# Side-chain replacements in a nanobody against a BrnT family toxin

The target is a BrnT family toxin from Burkholderiaceae.

Target sequence: MEIEFDPAKDAGNRRKHGVSLAVAAELNWRAAQVEADDRFDYEEDRFIGYAPLGERVYCVAFTYRGDAVRIISLRKANRREVQRYEQQT

Starting nanobody (numbered sequentially, not by an antibody scheme): DVQLVESGGGLVQAGGSLRLSCAASGFAISDYTMYWGRQAPGKGREWVSGILINVNQLAYASSVKGRFTISRDNAKNTLYLQMNNLKPEDTALYYCAKREKDGDNLLYWGQGTQVTVSS

All structures and binding outcomes here are computed predictions, not measurements.

## 1. Asn54Phe + Arg99Val

The starting nanobody is our first template, the design each mutant is built on and compared with. Its Asn54, in CDR2, hydrogen bonds to the backbone of target Asp67. Its Arg99, in CDR3, forms a salt bridge with target Asp45, and both rest against target Tyr64.

Where these replacements are made, predicted affinity falls, and no reliable binding pose emerges. Neither new side chain can make the old polar bond, so either could be responsible.

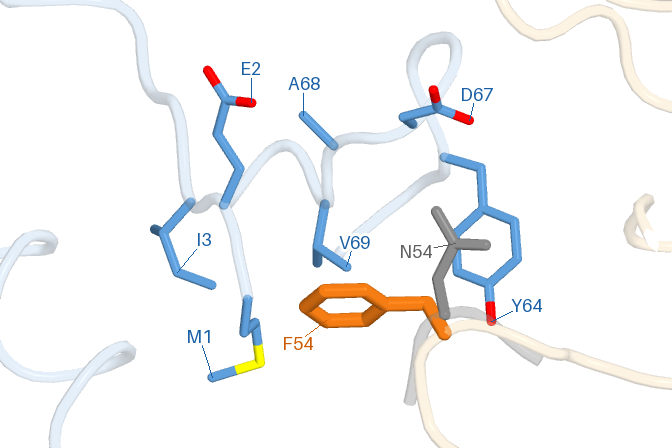
Asn54Phe near target Tyr64, Asp67 and Val69, with the old side chain gray, the new one orange and target residues blue. In every panel, a dashed line is a polar contact in that particular model; only those that persist from model to model count as bonds in the text.

## 2. Gln57Phe

The binder's Gln57, in CDR2, hydrogen bonds to the target backbone at Trp29, Arg30 and Ala32, and lies against Ala32 and Val34.

Gln57Phe is likely a major setback, with no dependable complex predicted. A glutamine amide both donates and accepts hydrogen bonds, whereas a phenyl ring probably leaves this target loop without its partners.

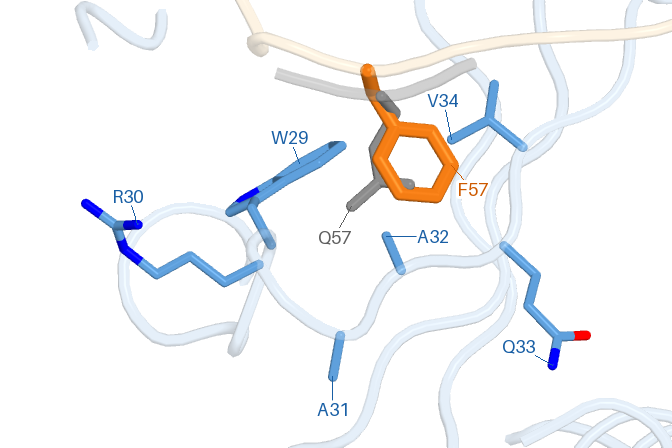
Gln57Phe beside the target stretch from Trp29 to Val34.

## 3. Asn54His

Here the binder's Asn54, which touches target Tyr64 and bonds to the Asp67 backbone, changes alone.

Following Asn54His, predicted binding is essentially unaltered, and the template stays. Histidine lies against target Tyr64 and Asp67 without the old hydrogen bond. The backbone of binder Ile53 gains a bond to target Tyr64, while binder Val55 loses touch with target Met1. These gains and losses seem to cancel.

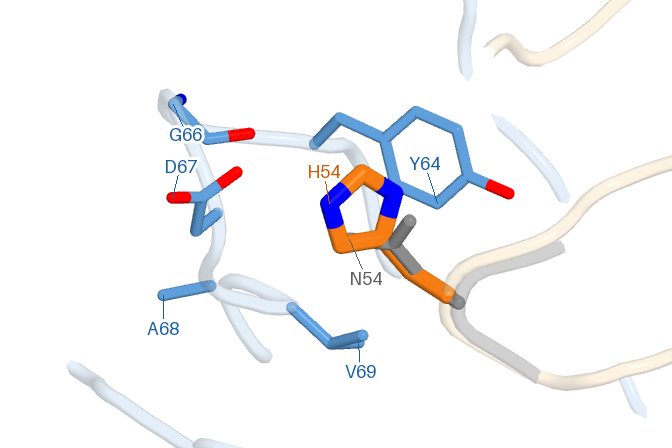
Asn54His with target Tyr64, Gly66 and Asp67.

## 4. Ala59Gly + Arg99Gly

The binder's Ala59, in CDR2, touches target Val34, and its Arg99 meets target Asp45 and Tyr64.

As far as predicted binding goes, this pair is highly detrimental. The nanobody has no clear placement. Glycine removes both side chains and loosens the backbone, though we cannot divide the blame between the sites.

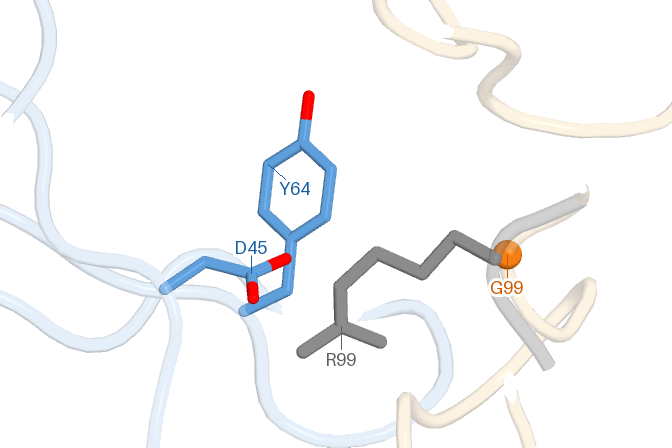
Arg99Gly laid onto the template's pose, with target Asp45 and Tyr64.

## 5. Gln57Ile + Arg99Val

In the template, Gln57 bonds to the target's Trp29 loop and Arg99 pairs with target Asp45.

If you make these replacements, computed binding goes down sharply and the pose becomes uncertain. Branched hydrocarbons supply neither hydrogen bonds nor charge, so polar anchors are probably lost at both sites.

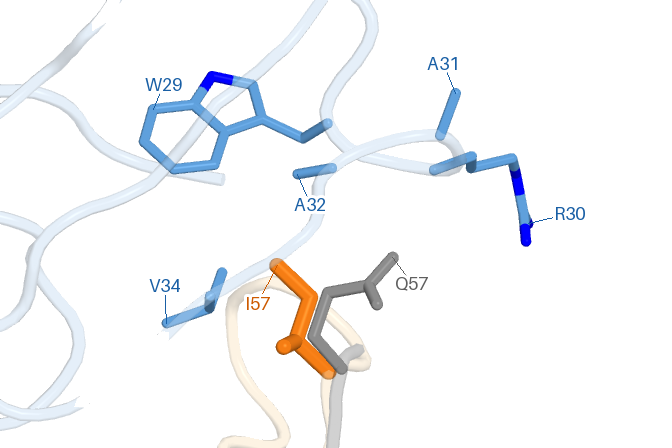
Gln57Ile with target Trp29, Arg30, Ala32 and Val34.

## 6. Leu58Val

The binder's Leu58, in CDR2, only grazes target Val34.

Note that Leu58Val leaves predicted affinity about as it is, so the template is kept. Valine makes the same glancing contact, suggesting that this side chain contributes little to the interface.

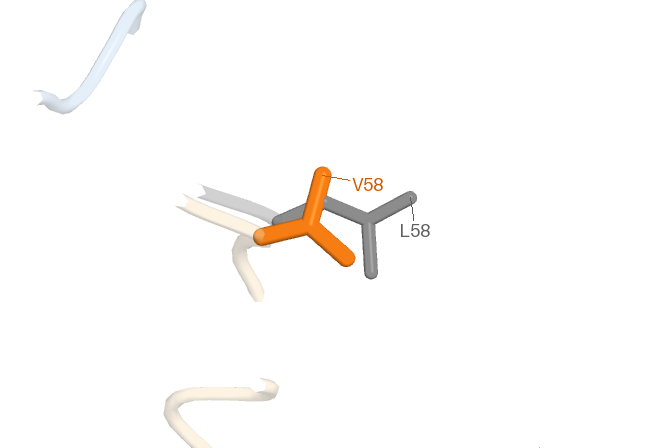
Leu58Val, with no target residue near enough to draw.

## 7. Ala59Phe

The methyl group of binder Ala59 sits against target Val34.

Where Ala59Phe is made, modelled affinity drops steeply, and no trustworthy pose remains. A space that suits a methyl group may simply be too tight for a ring, even beside a hydrophobic neighbor.

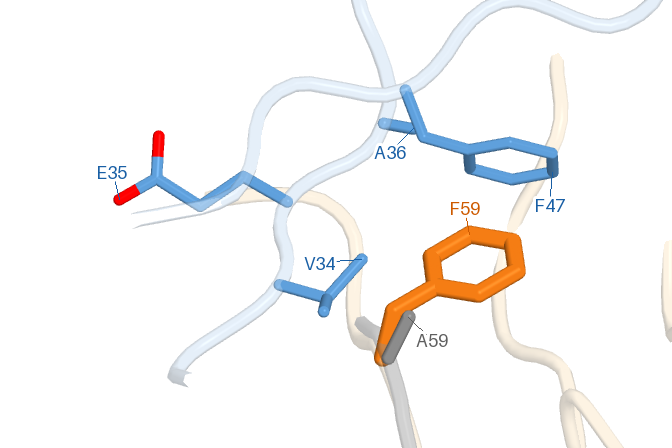
Ala59Phe with target Val34, Glu35, Ala36 and Phe47.

## 8. Arg99Asn

Now the binder's Arg99, partner to target Asp45 and Tyr64, is replaced by itself.

Arg99Asn is likely a severe setback, and the prediction settles on no complex. This mutant isolates position 99 and suggests that polarity is not enough. Asparagine lacks the charge for a salt bridge and probably the reach to lie along the tyrosine.

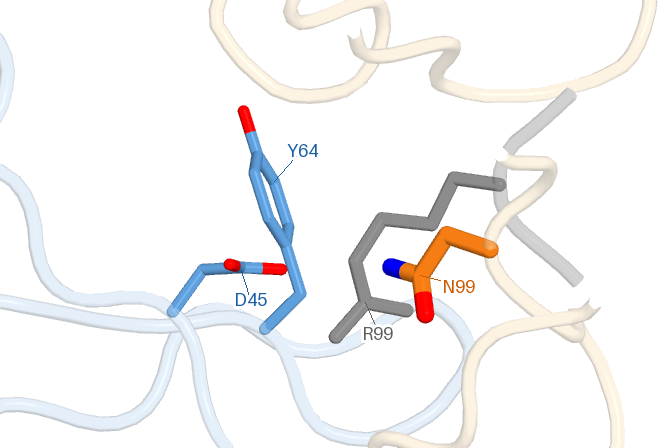
Arg99Asn with target Asp45 and Tyr64.

## 9. Leu52Val

The binder's Leu52, in CDR2, nestles against the rings of target Phe47 and Tyr64.

Following Leu52Val, predicted binding is greatly reduced, with no well-defined pose. Valine is also hydrophobic, but it is shorter and branches nearer the backbone, so it may fail to reach those rings.

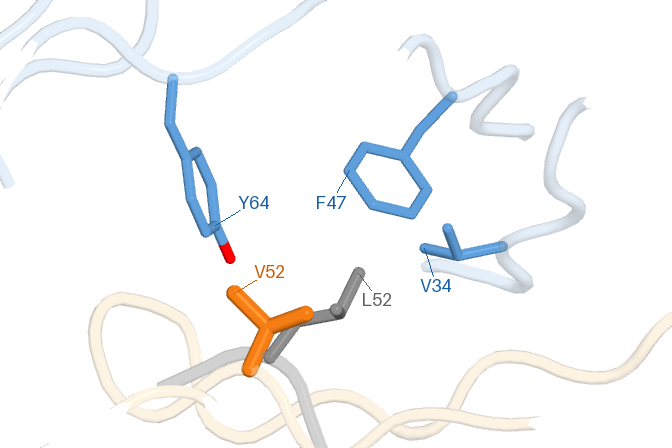
Leu52Val laid onto the template's pose, with target Val34, Phe47 and Tyr64.

## 10. Tyr35Phe + Arg99Gly

The binder's Tyr35, in CDR1, touches target Phe47 and hydrogen bonds to target Asp45, the same residue that binder Arg99 engages.

As far as computed binding goes, the combination is very detrimental, leaving the complex unresolved. Target Asp45 presumably loses both a hydroxyl and a positive partner. Since replacing Arg99 can be damaging alone, the hydroxyl's own worth remains unknown.

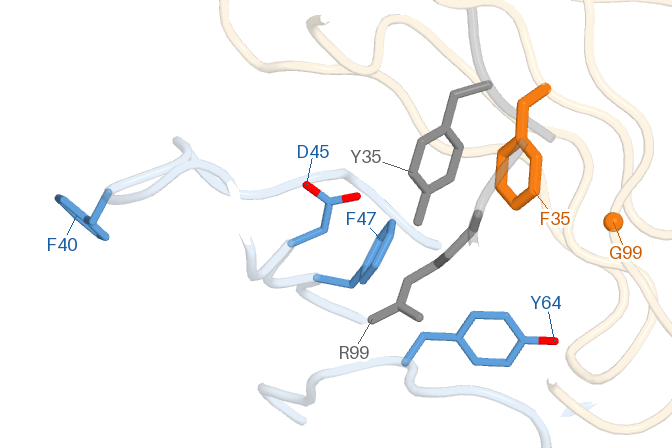
Tyr35Phe + Arg99Gly with target Phe40, Asp45, Phe47 and Tyr64.

## 11. Leu52Trp

We return to binder Leu52 and its contacts with target Phe47 and Tyr64.

If you make Leu52Trp, expected binding goes far down, and no convincing arrangement is found. The indole probably overfills the space. Together with the valine result, this suggests a closely fitted site.

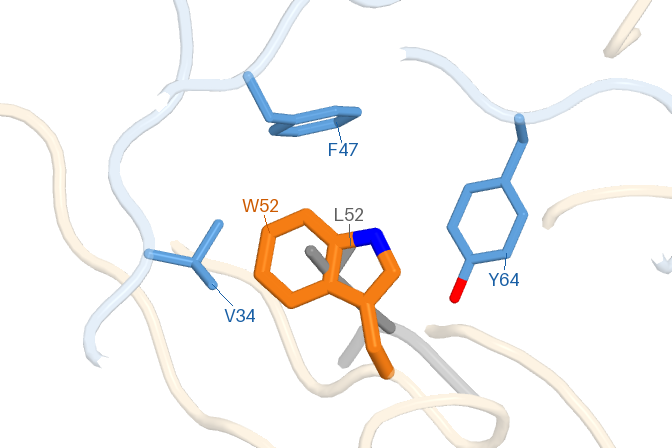
Leu52Trp with target Val34, Phe47 and Tyr64.

## 12. Thr33Ile + Arg99His

The binder's Thr33, in CDR1, leans on target Tyr64. So does its Arg99, which also bridges to target Asp45.

Note that this pair greatly weakens predicted affinity and yields no reliable pose. Histidine is shorter than arginine and mostly uncharged at neutral pH, which could explain the loss. The effect of isoleucine cannot be separated out.

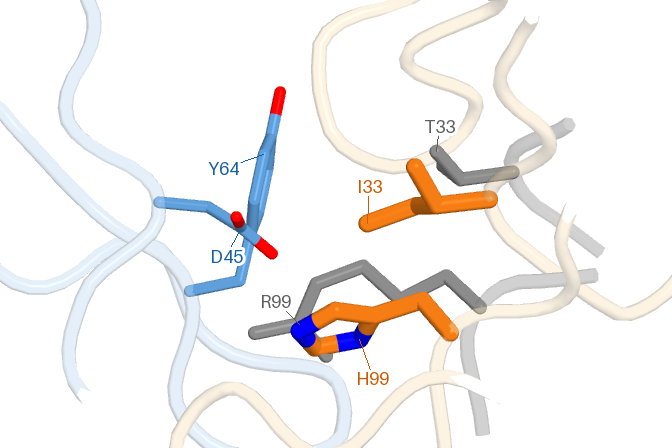
Thr33Ile + Arg99His with target Asp45 and Tyr64.

## 13. Leu107Phe

The binder's Leu107, in CDR3, has no consistent contact with the target.

Where Leu107Phe is made, predicted affinity climbs, and this mutant becomes the template. The ring reaches target Tyr42 and Asp45, while binder Lys101 gains a salt bridge to target Asp67. The benefit plausibly comes from a wider contact surface, perhaps with a small shift in how CDR3 sits.

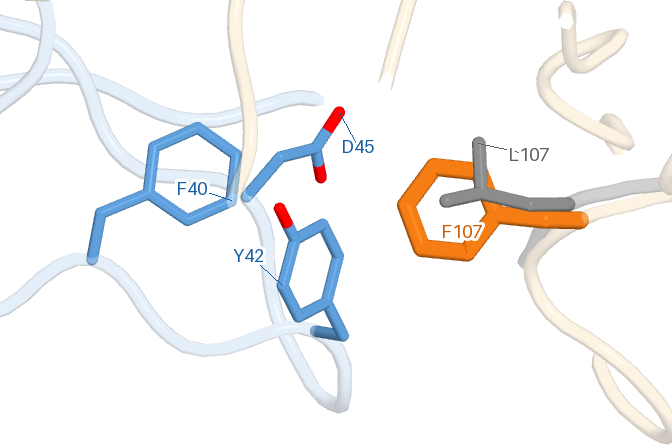
Leu107Phe with target Phe40, Tyr42 and Asp45.

## 14. Leu52Met

In the new template, Leu52 touches target Phe47, Phe62 and Tyr64.

Leu52Met is likely a large setback, with no credible docking predicted. Methionine is close to leucine in volume but unbranched and more flexible, so this aromatic patch appears to select for shape as well as size.

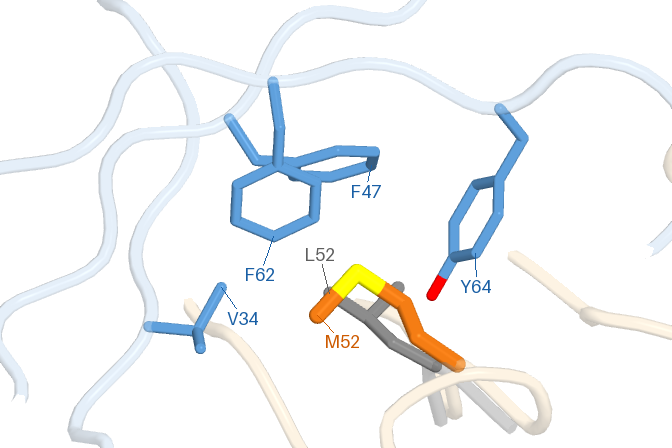
Leu52Met with target Val34, Phe47, Phe62 and Tyr64.

## 15. Thr33Asn

This time binder Thr33, which rests on target Tyr64, changes alone.

Following Thr33Asn, predicted binding is enhanced, and the replacement joins Phe107 in the template. Asparagine still touches target Tyr64. Elsewhere, binder Val55 loses contact with target Val69, and binder Arg99 comes near the like charge of target Arg65. These contacts do not explain the gain.

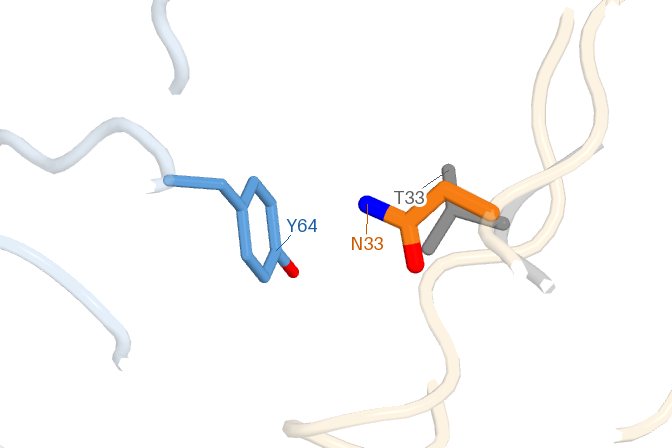
Thr33Asn beside target Tyr64.

## 16. Tyr35Ala + Gln57Leu

The template's Tyr35 touches target Phe40 and Phe47 and hydrogen bonds to Asp45. Its Gln57 still holds the backbone of the target's Trp29 loop.

As far as modelled binding goes, this pair is strongly detrimental, and the pose is left in doubt. Alanine gives up the ring and hydroxyl, and leucine gives up the amide. Either loss might suffice.

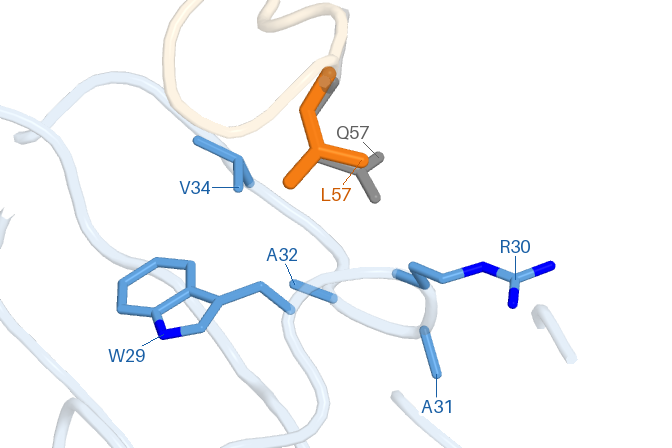
Gln57Leu with target Trp29, Arg30, Ala32 and Val34.

## 17. Asn33Trp + Val55Phe

The binder's Asn33 meets target Tyr64, and its Val55, in CDR2, meets target Trp29.

If you make both replacements, predicted binding goes down heavily, with no secure placement on the target. Both new side chains are much larger, so crowding at one or both sites is a reasonable guess.

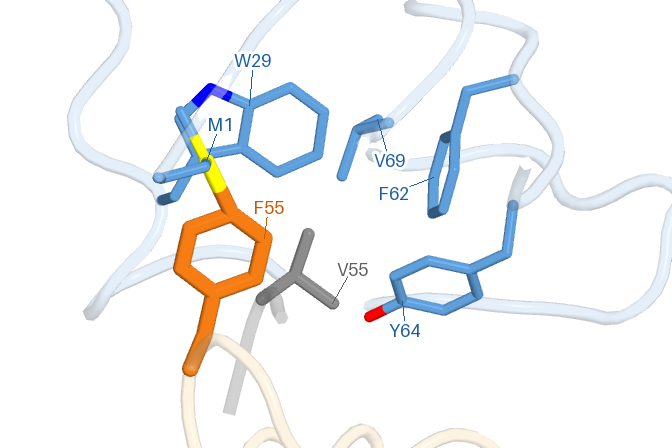
Val55Phe with target Met1, Trp29, Phe62 and Val69.

## 18. Val55Ile + Phe107Met

The template's Val55 touches target Trp29, and its Phe107 touches target Tyr42 and Asp45.

Note that this pair improves predicted affinity, and both replacements enter the template. Ile55 keeps target Trp29 and adds Phe62, while Met107 keeps target Asp45 but gives up Tyr42. Isoleucine's extra carbon may fill a hydrophobic gap, but neither replacement is tested alone, so the credit belongs to the pair.

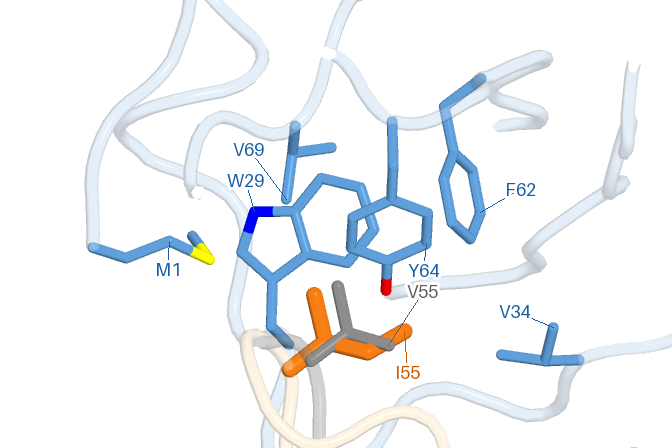
Val55Ile with target Trp29, Val34, Phe62 and Val69.

## 19. Leu52Met + Met107Phe

The template's Leu52 sits against target Phe47, Phe62 and Tyr64, and its Met107 against target Asp45.

Where these replacements are made, computed affinity declines, and the template stands. Phe107 regains target Tyr42. Met52 keeps target Phe47 and Tyr64 but trades Phe62 for Val34, and binder Gln57 no longer lies against target Ala32 and Val34. Given mutant 14, methionine disturbing CDR2 is the likelier cause, although position 107 may contribute.

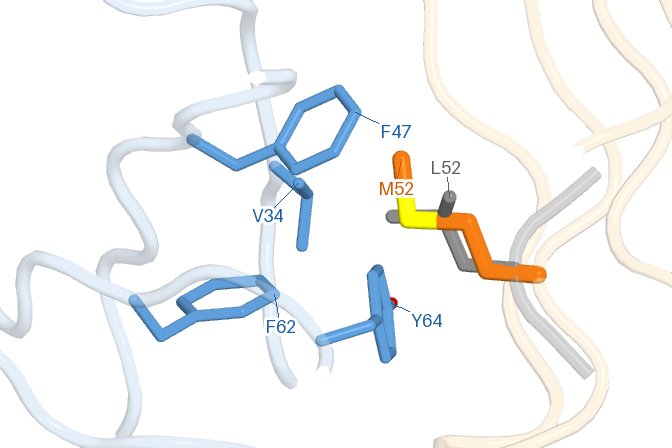
Leu52Met with target Val34, Phe47, Phe62 and Tyr64.

## The resulting design and what the target favors

The best design is mutant 18, which carries Thr33Asn + Val55Ile + Leu107Met relative to the start. It is predicted to bind far better than the starting nanobody, with moderate confidence in the modelled interface.

Final sequence: DVQLVESGGGLVQAGGSLRLSCAASGFAISDYNMYWGRQAPGKGREWVSGILININQLAYASSVKGRFTISRDNAKNTLYLQMNNLKPEDTALYYCAKREKDGDNLMYWGQGTQVTVSS

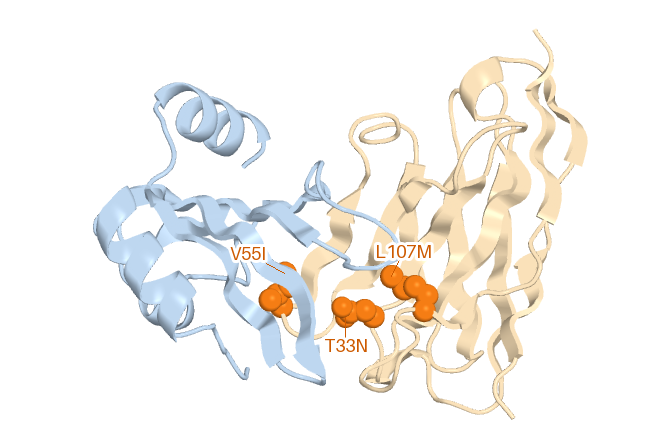
The final complex, with the target pale blue, the binder pale orange and side chains that differ from the start as orange spheres.

The predictions favor a closely fitted hydrophobic center held by polar anchors. At the center, binder position 52 prefers leucine against target Phe47, Phe62 and Tyr64, and position 59 prefers small alanine to a bulky ring. The anchors are binder Gln57, whose amide bonds to the backbone of the target's Trp29 loop, and binder Arg99, whose long, positive side chain pairs with target Asp45. Binder Tyr35 and Trp47 also line the interface, though the first is never replaced alone and the second is never replaced.

Predicted gains come from around this core: asparagine at binder position 33, and either phenylalanine at 107 or methionine there combined with isoleucine at 55. Histidine at 54 and valine at 58 make little difference. The predictions argue against making the polar anchors hydrophobic, removing the charge at 99, changing the size or shape of Leu52, or forcing a large ring into position 59.